Minibinder design against a Bacteroidota peptidyl-prolyl cis-trans isomerase

A tyrosine set in a loop, just ahead of a glycine and a proline, marked the binding site on this peptidyl-prolyl cis-trans isomerase from Bacteroidota. The site also took in strands, short helices and other loops. The target sequence, possibly one domain of the protein, was: MEISPNTVVAISYNLFEGGPEGTFIEATSPDQPFVFLCGAGNVLDVFEDNLTGLRVGDSFEFIIDSNNAYGPVDEQAVVGVPIESFIIDGALATDLLKIGNIIPMVDENNHKLNARIIDITEQIVTLDFNHPMAGRDLFFTGSVVAVRAATATELSHGHVHGFDGTDEHGGHHH

The starting binder, a 73-residue minibinder, was: QKVINLKIVKEPNNNGDGDSDVPVARIRIDDEEQAEEFREVYRRLYRYRRRGRGMGRLFMEEEAEAIRRFRRR

All structures and outcomes were computed rather than measured, with each mutation judged from a predicted model of the complex. Each design was built on and compared with the reference, meaning the best design so far, initially the starting binder.

The first design carried K2H, near the binder's N-terminus, where Lys2 made a backbone hydrogen bond with target Gly80. The prediction for K2H against the target was unfavorable. Histidine kept that bond, while the neighboring binder residues Gln1 and Val3 lost their packing on target Val79 and Ile124. The terminus may have sat less snugly, though the contacts gave no clear cause.

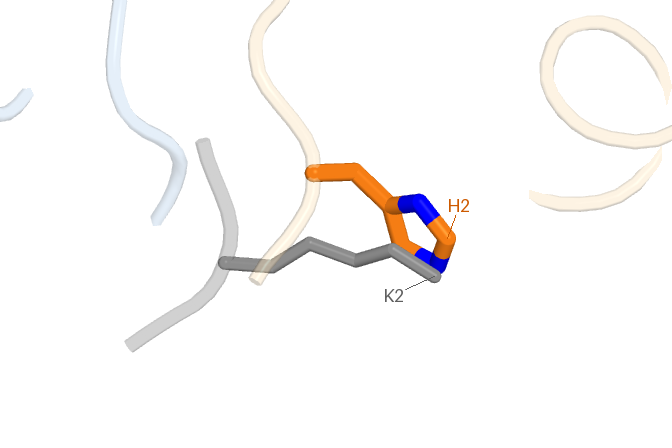
K2H is shown with the old side chain in gray and the new in orange; target residues, blue in these close-ups, lay too far away to be drawn. Each close-up shows one of several predicted models, with close polar atoms joined by dashes; some don't hold up in repeat predictions, and the text doesn't count them.

R44M, R49Y and L58M came together. In the binder's first helix, Arg44 formed a salt bridge with target Asp74, and Arg49 grazed target Leu113, Asn114 and Phe129; in the second, Leu58 brushed target Glu26. For this variant, predicted affinity held steady. Met44 had no stable contact, Tyr49 packed on target Leu113 and His131, and Met58 on target Ile25 and Glu26. Either the new packing offset the lost salt bridge or neither mattered much.

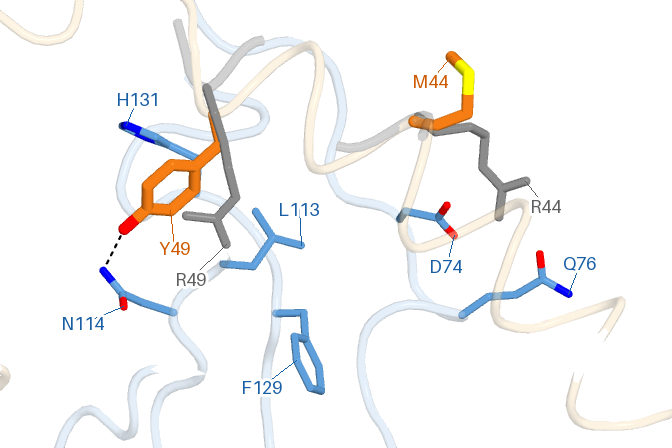
R49Y and R44M are shown with target Asp74, Leu113, Phe129 and His131.

Another design combined K2L, I27P and L45E. Besides the backbone bond of Lys2, these involved Ile27, in the binder's second strand, which paired with the backbone of target Val106 and packed on target Met105, Leu113 and Phe129, and Leu45, in the first helix, which lay against target Ala77, Phe129 and Asn130. Predicted binding deteriorated sharply, and the binder could not be placed with confidence. Proline lacks the amide hydrogen used in strand pairing, and glutamate would bring charge to a largely nonpolar patch, but neither was tested alone.

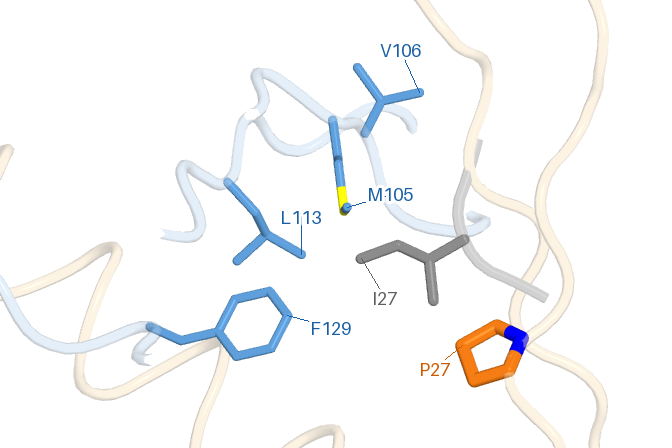
I27P is overlaid on the reference pose, beside target Met105, Val106, Leu113 and Phe129.

M55D changed the loop between the binder's helices, where Met55 nestled among target Val43, Leu44, Phe47 and Phe140. The M55D form was predicted to grip the target less tightly. Aspartate found no lasting partner, probably because a short, charged side chain could neither fill nor tolerate this hydrophobic pocket.

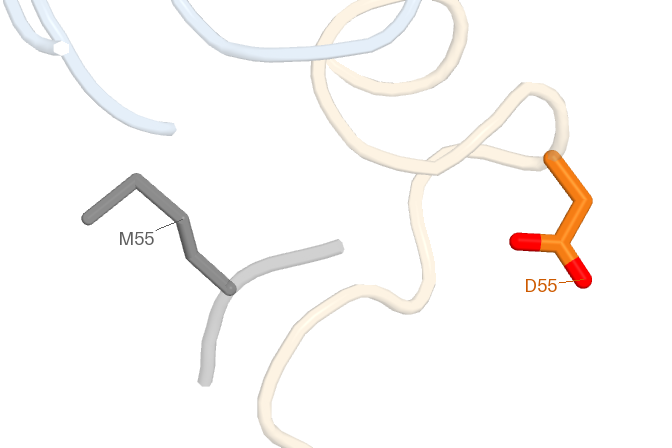
M55D is shown with the old binder overlaid on the new pose and no target residue near enough to draw.

V3S replaced the binder's Val3, which rested on target Gly80 and Ile124. The computed effect was unfavorable. Serine made no steady contact, suggesting that a small polar group offered too little surface to hold the N-terminal segment down.

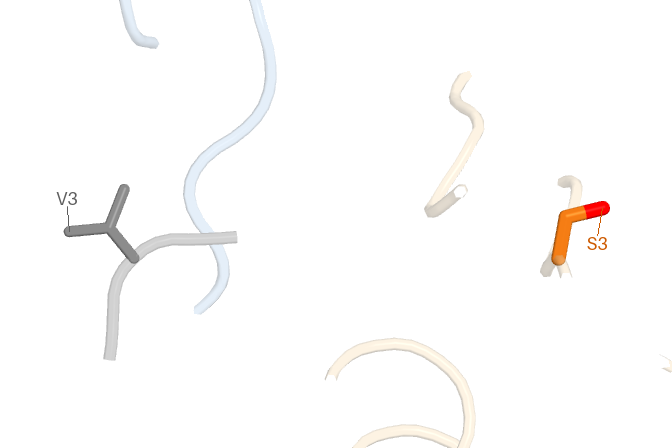
V3S is shown with the old binder overlaid on the new pose, without target residues in range.

R73E reversed the charge of the binder's C-terminal Arg73, which packed on target Ala93, Asp95 and Leu96 and formed a salt bridge with Asp95. Predicted affinity held steady. Glutamate lost these contacts, and the salt bridge from binder Lys10 to target Asp89 also disappeared. Such peripheral ion pairs may have added little, since water competes for exposed charges.

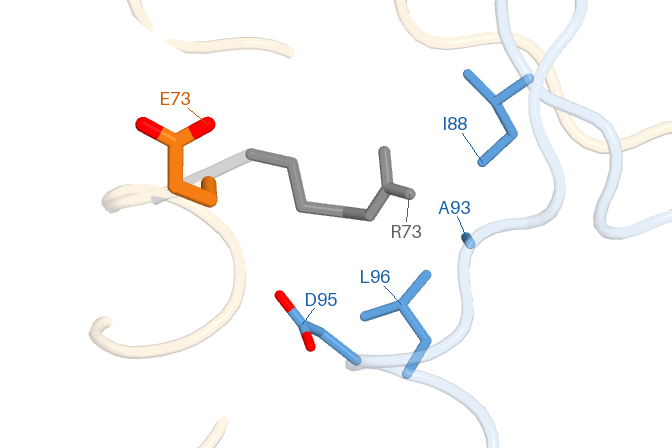
R73E is shown with target Ile88, Ala93, Asp95 and Leu96.

F59Q altered the binder's second helix, where Phe59 lay against target His131 and Pro132. Modelled binding deteriorated greatly. Glutamine still touched target Pro132 and reached Met133, so contact alone was not enough. Aromatic rings stack well on proline, and a flexible amide was probably a poor substitute.

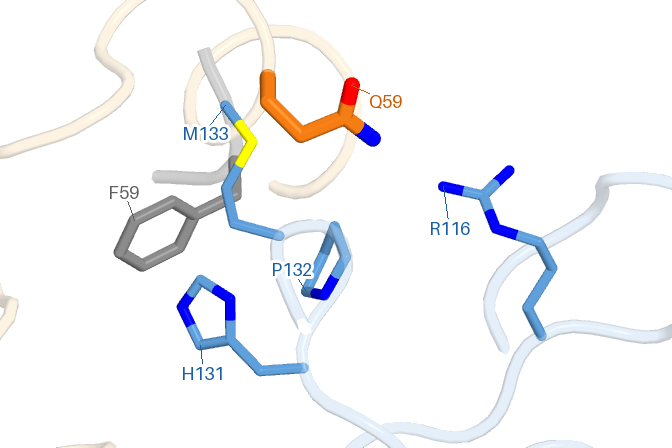
F59Q is shown with target Arg116, His131, Pro132 and Met133.

R57S shortened Arg57, in the same binder helix, which hydrogen-bonded to the backbone of target Gln32 and Pro33. This form was expected to grip the target less tightly. Serine bonded to target Glu26 instead, which apparently did not make up for arginine's long reach to the backbone.

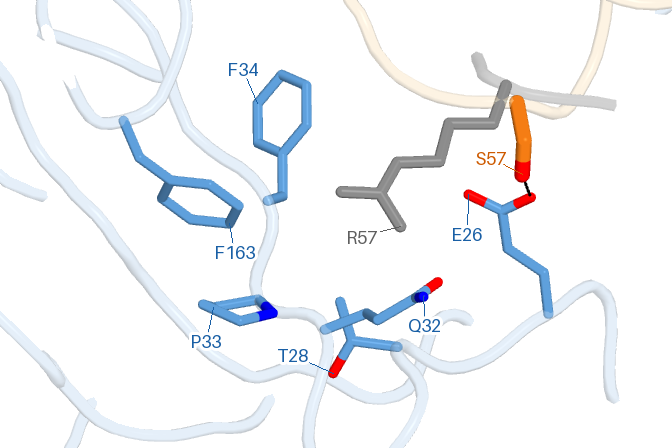
R57S is shown with target Glu26, Gln32, Pro33 and Phe34.

R69E reversed a charge late in the binder's second helix, where Arg69 leaned on target Leu96. It had essentially no predicted effect. Glutamate kept no regular contact with the target, suggesting that this position contributed little.

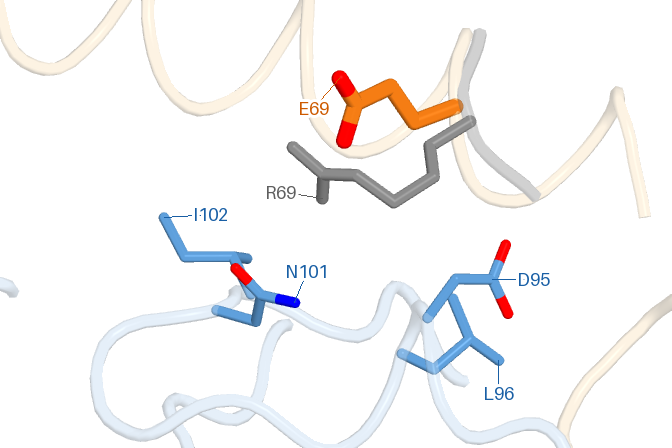
R69E is shown with target Asp95, Leu96, Asn101 and Ile102.

K10Q, I67Y and R73I were made together. Lys10, in the binder's first strand, paired with target Asp89; Ile67, in the second helix, packed on target Pro104; and Arg73 lay by target Asp95 and Leu96. Computed affinity stayed about level. Gln10 lost the salt bridge, Tyr67 only skimmed Pro104, and Ile73 packed on target Ile88 and Leu96. This again suggested a forgiving rim, although gains and losses could have cancelled.

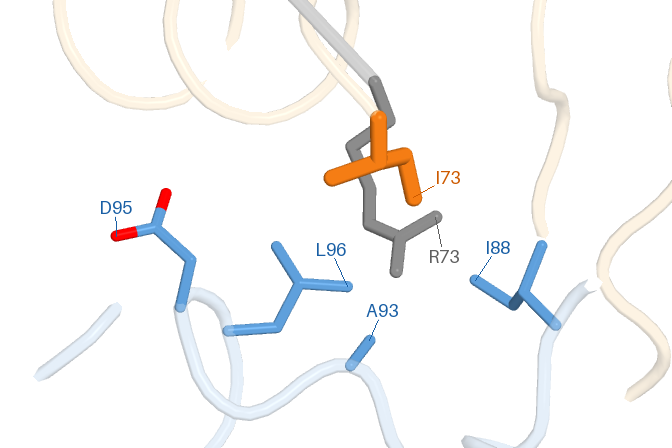
R73I is shown with target Ile88, Ala93, Asp95 and Leu96.

V41I enlarged Val41, in the binder's first helix, which touched target Gln76 and Ala77. Predicted binding remained comparable. Isoleucine met the same residues, so its extra carbon seemed to fit without finding anything new.

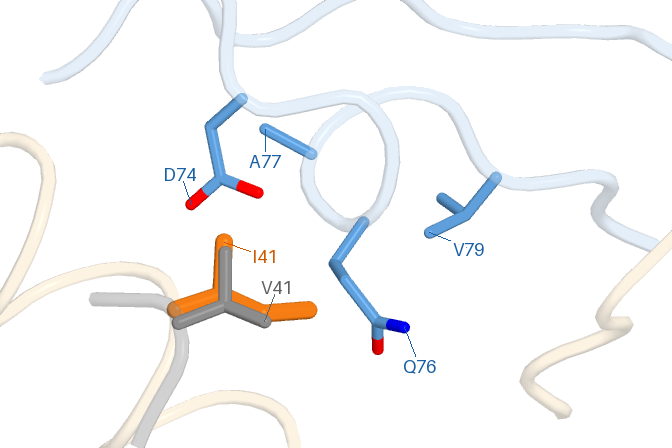
V41I is shown with target Asp74, Gln76, Ala77 and Val79.

Y42M replaced the adjacent binder residue, Tyr42, whose ring packed on target His111 and Leu113. The Y42M form was predicted to grip far less tightly. Methionine touched target Phe129 instead and the binder shifted, losing the bond from Lys2 to target Gly80 while binder Leu6 moved onto target Asp107, Leu113 and Phe129. The broad, rigid ring had probably helped set the binder's position.

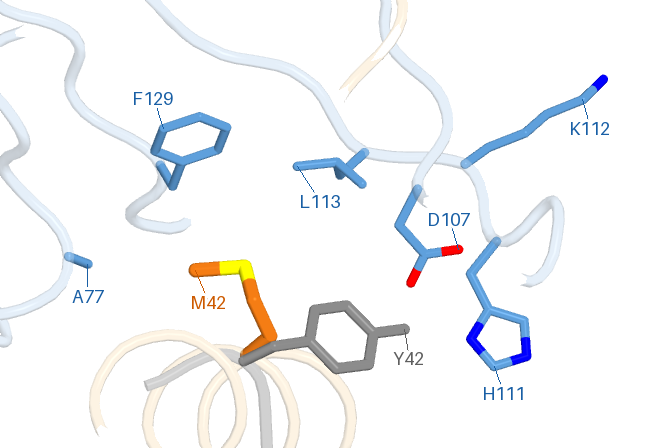
Y42M is shown with target His111, Leu113 and Phe129.

V3Y, L6Y and R44N formed one design. Binder Val3 rested on target Gly80 and Ile124, and Arg44 paired with target Asp74; Leu6, in the first strand, packed on target Val81 and made a backbone hydrogen bond to target Ser85. The combination was computed to be unfavorable. Tyr3 kept valine's partners, Tyr6 added packing on target Ser85, Phe86 and Met105, and Asn44 lost the salt bridge. The broader packing did not explain the decline, and no one mutation could be blamed.

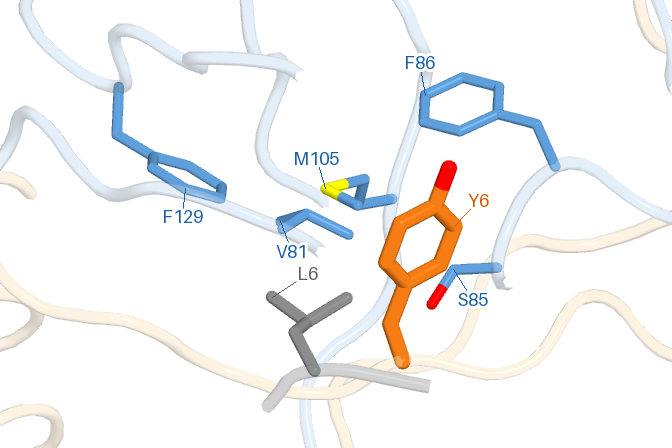
L6Y is shown with target Val81, Ser85, Phe86 and Met105.

K10R exchanged the binder's Lys10, the partner of target Asp89, for another positive residue. Predicted affinity improved, and this design became the reference. Arginine kept the salt bridge, while binder Leu6, Ile27 and Ile29 gained contacts with target Phe86, Asp107 and Glu108, respectively. Since the bridge had been lost before without evident cost, the gain may have come from a resettling of the binder's strands.

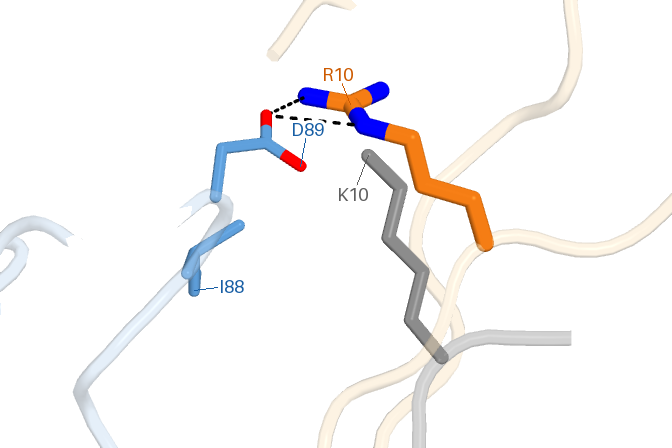
K10R is shown with target Ile88 and Asp89.

F59K was made with K10R in place. In this reference, binder Phe59 packed on target Pro132 and Met133. Predicted binding deteriorated severely. Lysine held no contact, and the binder moved, giving up its backbone bond to target Gly80. As with glutamine, a flexible polar chain seemed unable to replace the ring, and nearby target Arg116 and Arg136 may have repelled its charge.

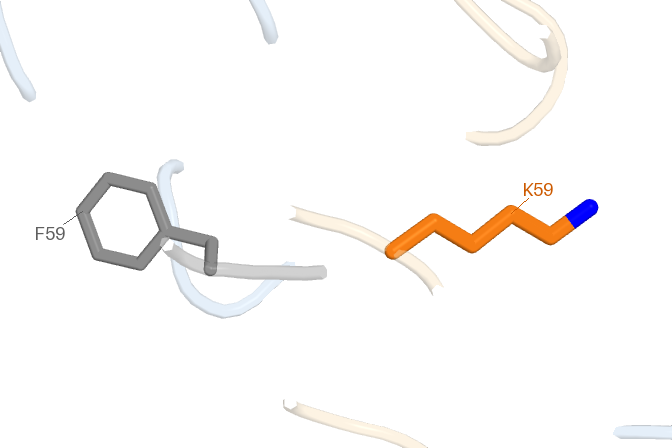
F59K is shown with the old binder overlaid on the new pose and no target residue close enough to appear.

L45Q, L58K and F59Y were also added to the K10R reference. Binder Leu45 packed on target Ala77, Phe129 and Asn130, Leu58 met target Glu26 through packing and a backbone hydrogen bond, and Phe59 covered target Pro132 and Met133. This form was predicted to grip the target more tightly and became the reference. Gln45 stayed against Asn130 and bonded to the backbone of target His131, while Lys58 kept just the backbone bond. Tyr59 retained the ring's packing, reached target Ile25 and hydrogen-bonded to target Arg136. Adding polar bonds while keeping the ring was a plausible explanation, but the credit could not be divided.

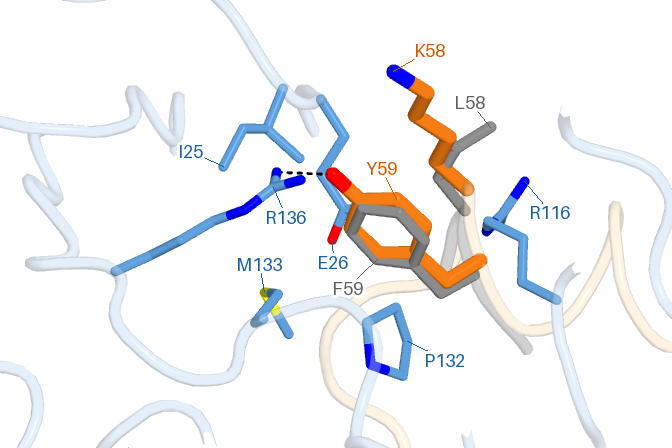
F59Y and L58K are shown with target Ile25, Glu26, Pro132, Met133 and Arg136.

That design was the best overall. It carried K10R, L45Q, L58K and F59Y, ranked above the start and had a confidently predicted interface. Its sequence was: QKVINLKIVREPNNNGDGDSDVPVARIRIDDEEQAEEFREVYRRQYRYRRRGRGMGRKYMEEEAEAIRRFRRR

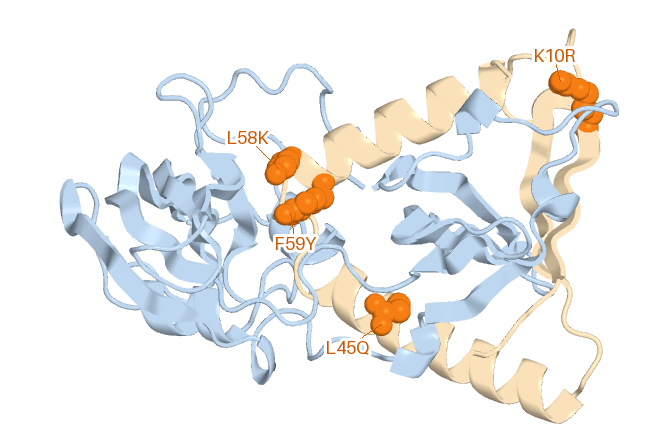
The final complex is shown with the target in pale blue, the binder in pale orange and the side chains changed from the start as orange spheres.

The predictions favored aromatic rings at binder position 59, over target Pro132 and Met133, and at 42, against target His111 and Leu113. They also favored a hydrophobic side chain at 55, in the pocket of target Val43, Leu44, Phe47 and Phe140, valine over serine at 3, lysine over histidine at 2, and arginine at 10 and 57. Backbone pairing with target Gly80 and Val106 persisted in the best design, as did the packing of binder Tyr48 on target Tyr70. Tyr59, Gln45 and Lys58 were supported only as a set, while positions 41, 69 and 73 tolerated the changes tried. The changes predicted to be worth avoiding were flexible chains in place of either ring, charge in the hydrophobic pocket and, less certainly, proline in the strand that paired with the target.